The target is an M23 family peptidase.

Target sequence: MPVEIASSCGIKIYAQLSNRVTFFNSPYPAHFEHKAVDIYPFSHDAPSPVEGNVTYIYEFIAPRTKQFQMPTKEYLIAIQTPVTSEYLVRILHVKPIVKVGDCVKVGQTLGEMVKNGHFDSWTDRHMHVEIRPRDNLIRAKGGMPIFASLKWEKFYGVLPASSFQGKVVVQRPNYTLLKGPTARMGLFSGLPVTVGKGIGILDGGLPHYGFGGVLTRVRAEIGDPVYIEEVRIGHVTKIYSDGFARFEAEPFSVKLDNFSMKGISCYMGLSGDFMWKLIPQDGKRMSLKDKASVIISS

Starting minibinder sequence: MSQVELLLKVDSFLKRRGDLEDIEKIQSAFFYALREGDEEADELVRQAIEAARAGDEERLKRLLLEAERVAYEKFEAFREQYFD

Folding the sequences together gives this model.
């Protein structure tokens, strides 16, 4: 069931209730500037976040990385919505089954999401969505501001974690998934944090990317500290009108029991209970039990 | 000229050349140069347009290969910070 998660230039952007979403969990400039949203569908199929006509498709080679030893393909899909002819929806990371000229509806599959050299262990398979001026479709910068959709009447009390212990759900060489503390902020759920005098939910790959986002009901102020429990992880540097604040990451350490982590990757959910992703310092196998302590320190 | 029209024009030229090695790599490097908006890469793109309009195929080939080098250097610097 599609739900509006964001809007820009009159265009509404939809995800499915089971999806994860992120606005700030990426190193790329569009996310730093709050001009993009990543949508993580449950399956490999990419449901269209909008309705409209496919106007452009471009295929190119993604960069190589240590994790992707062979060249991989990348795709740009542009959709013109009925709302405006001045702006296009730009979608990356989807190998299209649609063709230029096709009409698509919200939730209709555009194709299959791909992983390539644009991806690391801090993220997962997703589609990247921006709203672009028609004459500036290709540039990395110059997208339109994205406004997260908030429904404050669905606010549930946010409880700070009294202890940060998680159930190990999935263990891979490059990440571990844990069930842990979750809070809800309007439409979105995520890891609870303290921001100044208020509580919010965290969006970001920290401290790795050097910045993150926090969604809060109580408006943050520039300079407000951001805490996971009692540990400062950053300070607010930018305020947005949609309840987000961007913060600059400050140094902190993460351990899972006695194993060192590079940090924590936080997504937001649309449907309640949620899991956190911890990034191991190295790829060595860890002996973890069903429950493990997440230890944050500065 | 729009960014899409420029991509299509360069792509058509590369396909006509048939003798260029790694055409897909050059196309991708040109896309990344255009995408990044780097001053050095943008200047190379502008010169490539001039060469294409003049029919100067050797200059165009040289400029596209240089744009590839510049784009990869910029992306490698970015990648080293965030990707292992």
């Amino acid at each position: 069931m599609p739900v509006e998660i964001a809007s820009s230039c009159g265009i509404k952007i939809y995800a499915q209730l089971s999806n994860r979403v992120t606005f700030f969990n990426s190193p790329y400039p569009a996310h730093f500037e709050h001009k993009a949203v990543d949508i993580y569908p449950f399956s490999h199929d990419a449901p269209s976040p909008v309705e409209g006509n496919v106007t452009y498709i471009y295929e190119f080679i993604a960069p190589r990385t240590k994790q992707f030893q062979m060249p991989t393909k990348e795709y740009l899909i542009a959709i013109q919505t009925p709302v405006t002819s001045e702006y296009l929806v730009r979608i990356l990371h989807v190998k299209p089954i649609v063709k230029v000229g096709d009409c698509v509806k919200v939730g209709q599959t555009l194709g299959e999401m791909v992983k390539n050299g644009h991806f690391d262990s801090w993220t997962d398979r997703h589609m990247h969505v921006e709203i672009r001026p028609r004459d500036n479709l290709i540039r990395a910068k110059g997208g339109m501001p994205i406004f997260a959709s908030l429904k404050w009447e669905k606010f549930y009390g946010v409880l700070p974690a009294s202890s940060f212990q998680g159930k190990v759900v999935v263990q891979r060489p490059n990440y571990t998934l844990l069930k842990g503390p979750t809070a809800r902020m309007g439409l979105f759920s995520g890891l609870p944090v303290t921001v100044g005098k208020g509580i919010g939910i965290l969006d970001g790959g920290l401290p790795h990317y050097g910045f993150g986002g926090v969604l809060t009901r109580v408006r943050a102020e520039i300079g407000d500290p951001v805490y996971i429990e009692e540990v400062r992880i950053g300070h607010v540097t930018k305020i947005y009108s949609d309840g987000f604040a961007r913060f600059e990451a400050e140094p902190f350490s993460v351990k899972l029991d006695n194993f060192s982590m590079k940090g924590i990757s936080c997504y937001m959910g649309l449907s309640g209970d949620f899991m956190w992703k911890l990034i191991p310092q190295d790829g060595k196998r860890m002996s973890l039990k069903d429950k493990a302590s997440v230890i944050i320190s500065s | 000229m729009s960014q899409v029209e420029l991509l299509l024009k360069v792509d058509s030229f590369l396909k006509r050349r048939g003798d260029l090695e790694d055409i897909e790599k050059i196309q991708s490097a040109f896309f990344y140069a255009l995408r990044e908006g780097d001053e050095e890469a943008d200047e190379l793109v502008r010169q490539a347009i001039e060469a294409a309009r003049a029919g100067d195929e050797e200059r165009l080939k040289r400029l596209l290969l240089e744009a590839e080098r510049v784009a990869y250097e910029k992306f490698e610097a970015f990648r080293e910070q965030y990707f292992d």

All structures and binding effects here are computed predictions, not experimental findings.

Would a binder carrying F31Q and A33V beat the starting design? Probably not; it is predicted to fall short. Binder F31, on helix 2, nestles among target Y58, F60, L76 and I138, while A33 only grazes target R139. The variant has no reliable pose. Polar glutamine plausibly suits this hydrophobic patch poorly, though the trial cannot separate the changes. The starting design remains the parent sequence, on which trials build until one improves on it.

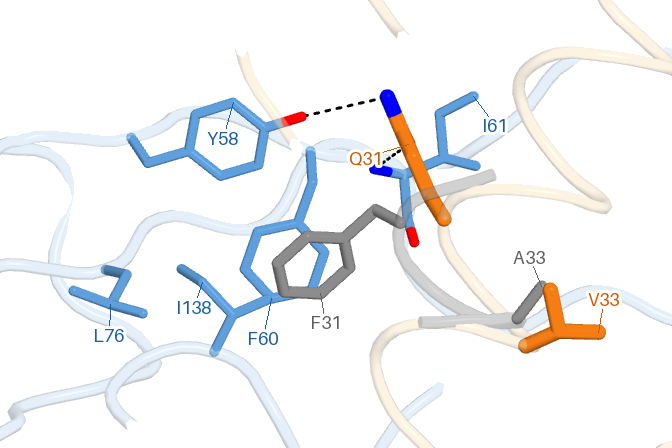
F31Q and A33V near target Y58, F60, L76 and I138, with old side chains gray, new ones orange and target residues blue. Each close-up shows one of several predicted models, with close polar atoms joined by dashes; the text counts only contacts that most of the models share.

If we make L7Y, do we lose affinity? Yes, predicted affinity falls. On helix 1, binder L7 rests against target Y58 and I138. The variant cannot be placed confidently; the larger tyrosine may crowd a spot that fits leucine.

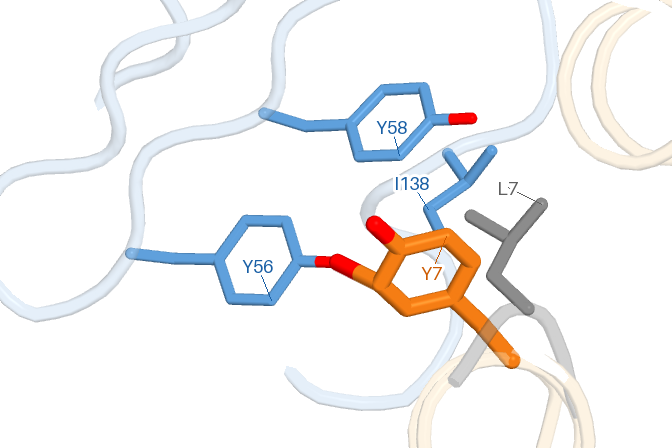
L7Y near target Y56, Y58 and I138.

Is binding up, down or flat after Q3F? Down, in the prediction. Binder Q3, on helix 1, lies against target N136 and I138 and hydrogen-bonds to N136 and the backbone of L137 and I138. Phenylalanine's ring cannot make these bonds, and its bulk may fit this loop badly, though the variant's pose is uncertain.

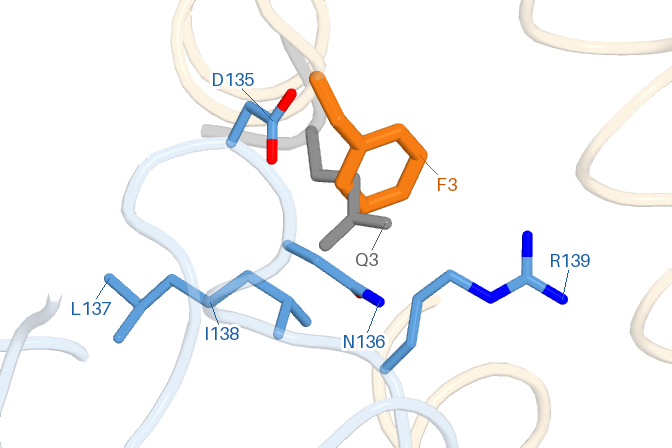
Q3F beside the target loop from D135 to R139.

What does Y32S mean for binding? Predicted binding is reduced. Binder Y32, on helix 2, meets target F60 and P63 and hydrogen-bonds to H118. No dependable structure emerges with serine, which is probably too short to reach across this surface.

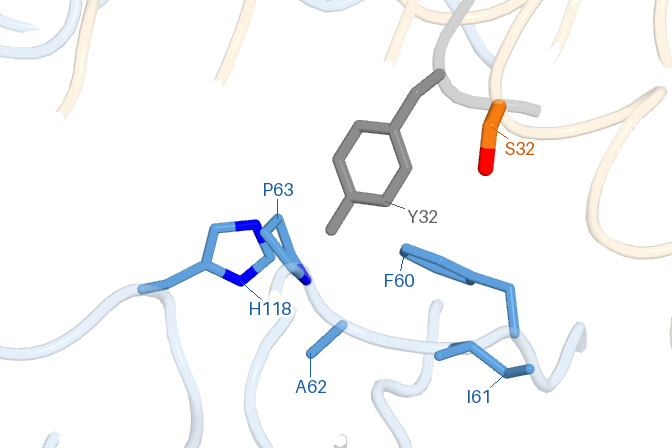
Y32S near target F60, P63 and H118.

How do V4W and F78Y affect recognition of the target? Modelled recognition suffers. Binder V4, on helix 1, touches target Y56 and L137, and binder F78, on helix 4, touches target P27 and Y28. Either tryptophan's bulk or the added hydroxyl could disturb these hydrophobic contacts, but the new arrangement is unresolved.

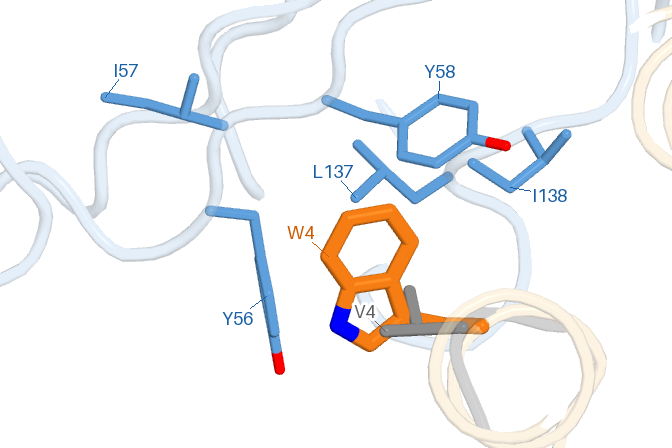
V4W near target Y56, Y58 and L137.

Would a variant with Q3E and S28Q outdo the parent sequence? It is predicted to fall short, though with some doubt. Binder S28, on helix 2, sits against target I61 and hydrogen-bonds to its backbone, where glutamine may be too long. Glutamate at binder position 3 adds charge and removes a hydrogen-bond donor. Without a trustworthy pose, both explanations remain guesses.

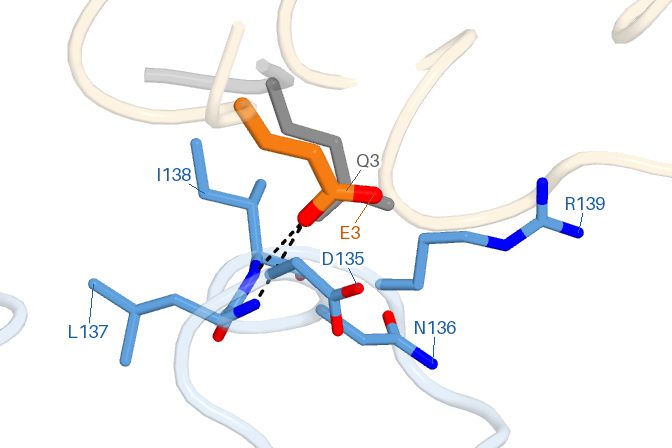
Q3E near target N136, L137 and I138.

Do E24D and D42H cost affinity? Yes, computed affinity drops. Binder E24, on helix 2, forms a salt bridge with target K73, as binder D42, on helix 3, does with target R139. Aspartate shortens the reach and histidine removes the negative charge, so either pairing might weaken, though the variant's placement is unclear.

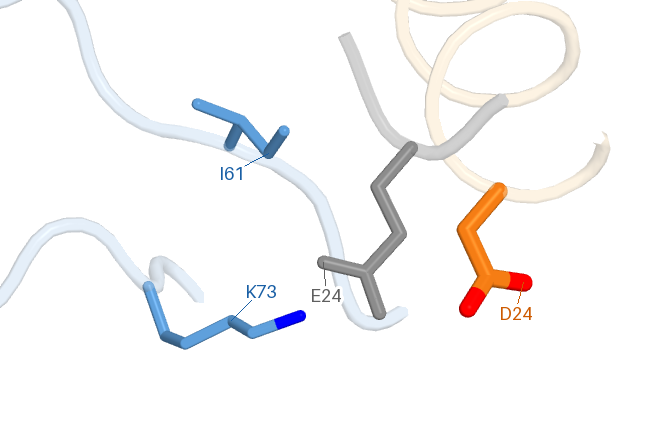
E24D near target I61 and K73.

Does binding rise, fall or hold after Q3T and F75V? It is predicted to stay about level. Binder T3 still touches target I138 but loses glutamine's hydrogen bonds, and V75, on helix 4, loses the contact with target P63. New contacts may compensate: binder V4 reaches target I138, and binder R79 and F83 reach target Y28. The Q3 bonds thus seem dispensable in this combination, but neither change is kept.

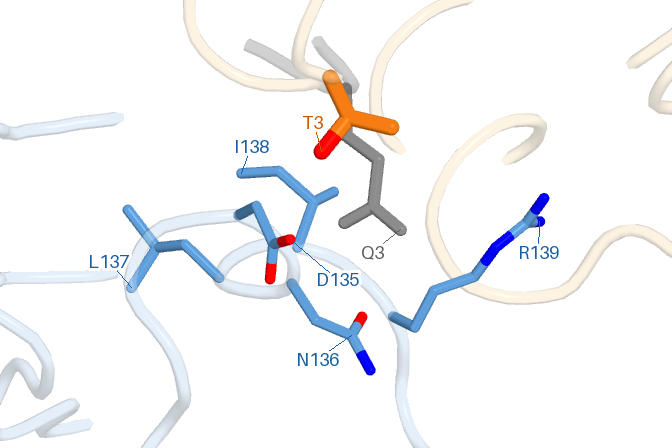
Q3T near target N136, L137 and I138.

What is the consequence of F83Y? Weaker binding is expected. Binder F83, in the terminal loop, lies against target H118, F119 and D120. Tyrosine adds only a hydroxyl, which may be awkward to accommodate here, but there is no reliable pose to show why.

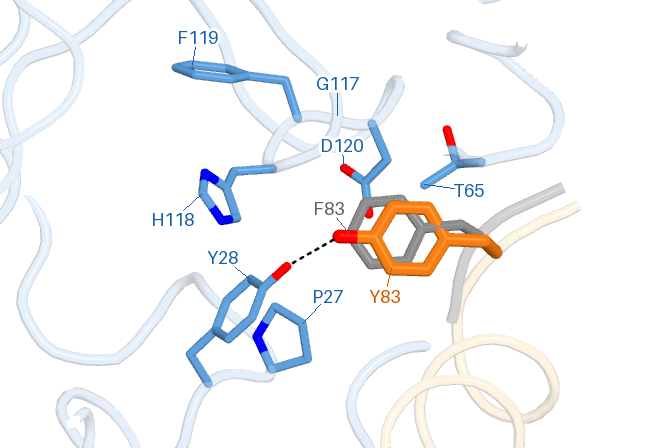
F83Y near target H118, F119 and D120.

What happens to recognition with Y32R and D42I? It looks essentially the same in the model. Binder R32 gives up tyrosine's contacts but hydrogen-bonds to the backbone of target I61, while binder I42 merely brushes target R139. Binder Q3 and G37 gain hydrogen bonds with R139, perhaps offsetting the lost salt bridge, and binder D84 loses its bridge to target K262. The parent sequence stands.

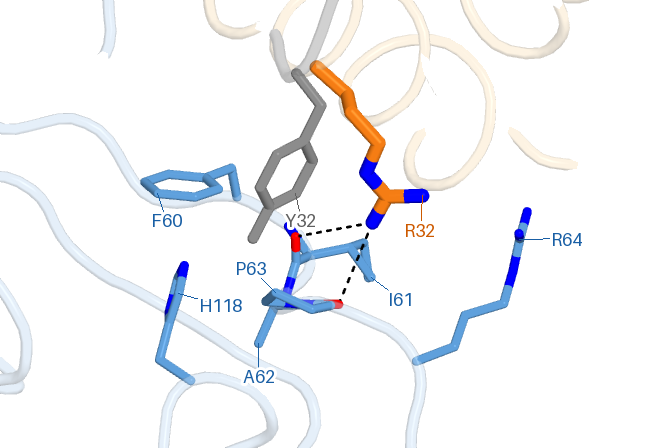
Y32R near target F60, I61, P63 and H118.

If the Q27L variant were built, would it beat the parent sequence? Probably not; they are predicted to be about even. Binder Q27, on helix 2, hardly reaches target Y58. L27 hydrogen-bonds to it through the binder backbone, which does not call for leucine's side chain, and binder F83 gains contact with target Y28. The change is set aside.

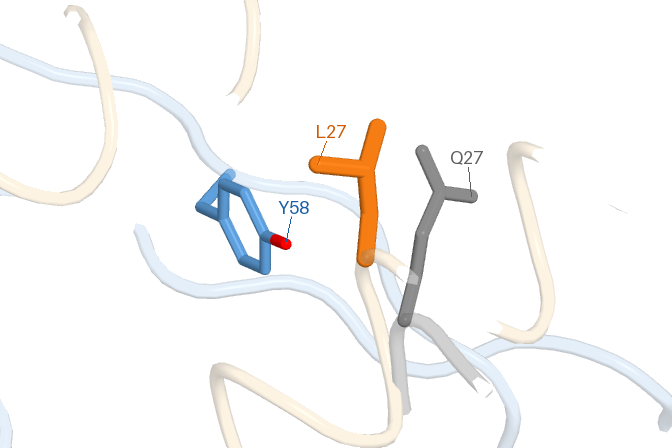
Q27L beside target Y58.

If we make F31L and Y82I, is affinity lost? Yes, predicted affinity falls sharply. Binder F31 gives up the ring that fills the hydrophobic patch around target Y58 and F60. Binder Y82, on helix 4, gives up the ring that meets target P27 and Y209. No convincing pose remains. Lost aromatic surface is a plausible cause, with each change's share unknown.

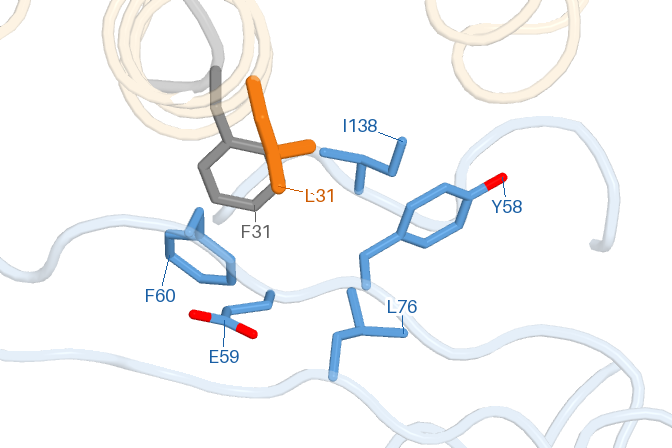
F31L near target Y58, F60, L76 and I138.

Up, down or flat: where does binding go with S12A and L34M? Up, the model predicts. Binder position 12, on helix 1, has no steady target contact before or after, though alanine may stabilize the helix. On helix 2, M34 keeps leucine's backbone hydrogen bond to target R139 but loses its packing against I138. Binder R79 gains a hydrogen bond to the backbone of target G117 and binder F83 meets target Y28, while the binder's D84 salt bridge goes. These contacts do not clearly explain the gain. Both changes enter the parent sequence.

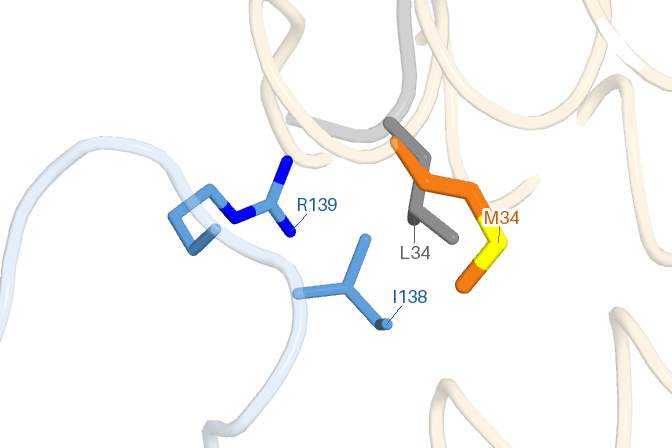
L34M near target I138 and R139.

What do G18P and F31Y do to binding? Predicted binding is enhanced. Binder Y31 keeps an aromatic ring against target Y58, F60 and I138, though no longer L76. Binder position 18 stays clear of the target, and proline may stiffen its loop. Binder Q27 and F75 gain contacts with target Y58 and H118 respectively, while binder V4, Y32 and M34 lose some of theirs. Either change could be responsible, and both are carried forward.

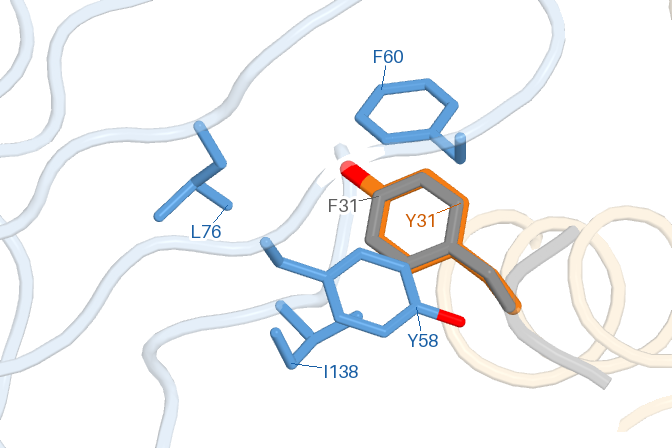
F31Y near target Y58, F60, L76 and I138.

How well does the binder recognize the target after S28H and M34V? Far less well, by prediction. Binder S28 is tucked against target F60 and I61, bonded to the latter's backbone, while binder M34 only skims target I138 and R139. Histidine may not fit serine's niche, and branched valine may unsettle helix 2. The variant has no credible pose, and both changes are dropped.

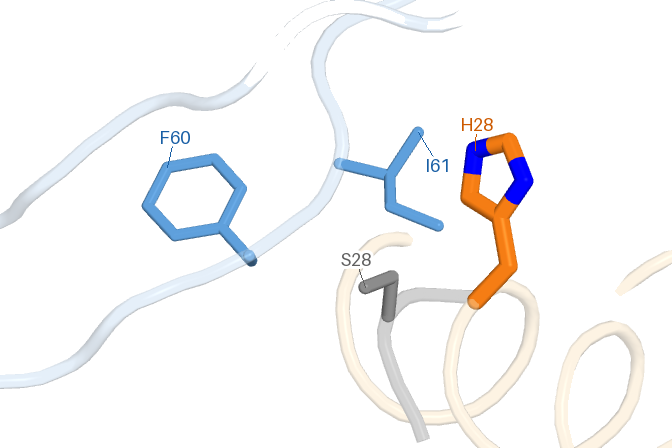
S28H laid onto the parent sequence's pose, near target F60 and I61.

Would A52V bind better than the parent sequence? Most likely yes, according to the model. Neither alanine nor valine at this helix 3 position makes steady target contact. Binder Y32 regains a hydrogen bond to the backbone of target I61, and binder F83 loses contact with target H118. Valine might improve the binder's internal packing, but the contacts leave the cause open. A52V joins the parent sequence.

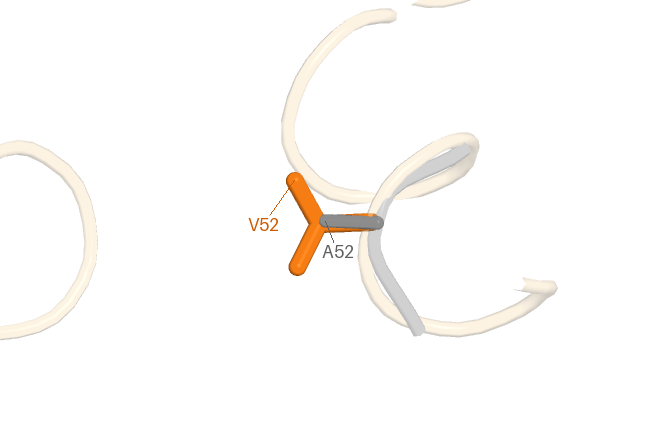
A52V, with no target residue close enough to draw.

Do we give up affinity with Q3I and F83Y? Yes, computed affinity drops steeply. Binder I3 touches target I138 but lacks glutamine's hydrogen bonds. Binder Y83 bonds to target Y28 and the H118 backbone, abandoning phenylalanine's contacts with target T65, Q67, F68, F119 and D120. Binder Y72 also lets go of target A62 and P63. The new bonds seem a poor trade, consistent with F83Y alone, though Q3I may contribute. Neither is kept.

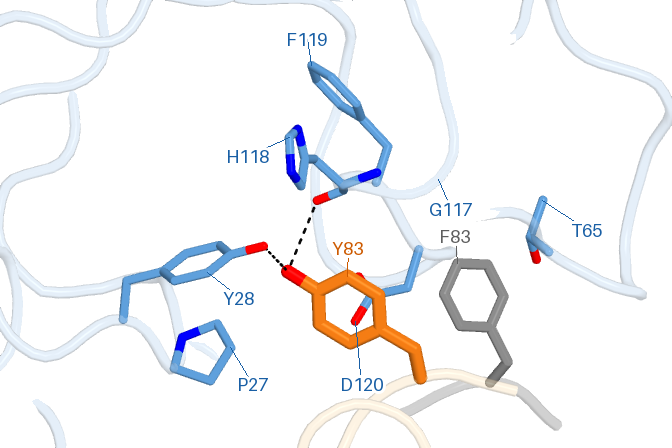
F83Y near target Y28, T65, H118, F119 and D120.

The best design overall carries S12A, G18P, F31Y, L34M and A52V, and is predicted to bind far better than the start.

Final sequence: MSQVELLLKVDAFLKRRPDLEDIEKIQSAFYYAMREGDEEADELVRQAIEAVRAGDEERLKRLLLEAERVAYEKFEAFREQYFD

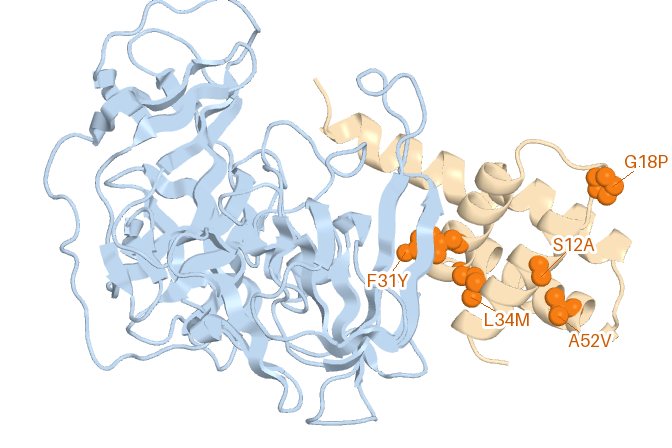
The final complex, with the target pale blue, the binder pale orange and changed side chains as orange spheres.

The predictions favor an aromatic ring at binder position 31 against target Y58, F60 and I138, supported by leucine at 7, small serine at 28 and a long side chain at 32 that can bond to the target backbone. At the binder's C-terminal end, they favor keeping F78 and Y82 around target P27, and phenylalanine at 83 against target F119. Glutamine suits binder position 3, although threonine is tolerated in one pairing. Binder E24 and D42 match target K73 and R139, though the D42 bridge appears replaceable.

Away from the interface, the predictions favor V52 and, with their partner changes, A12 and P18, possibly for a steadier fold. They argue against tyrosine at binder positions 7 and 83, phenylalanine at 3 and serine at 32. Less certainly, since those changes come in pairs, they also discourage enlarging position 28 or removing the ring at 31.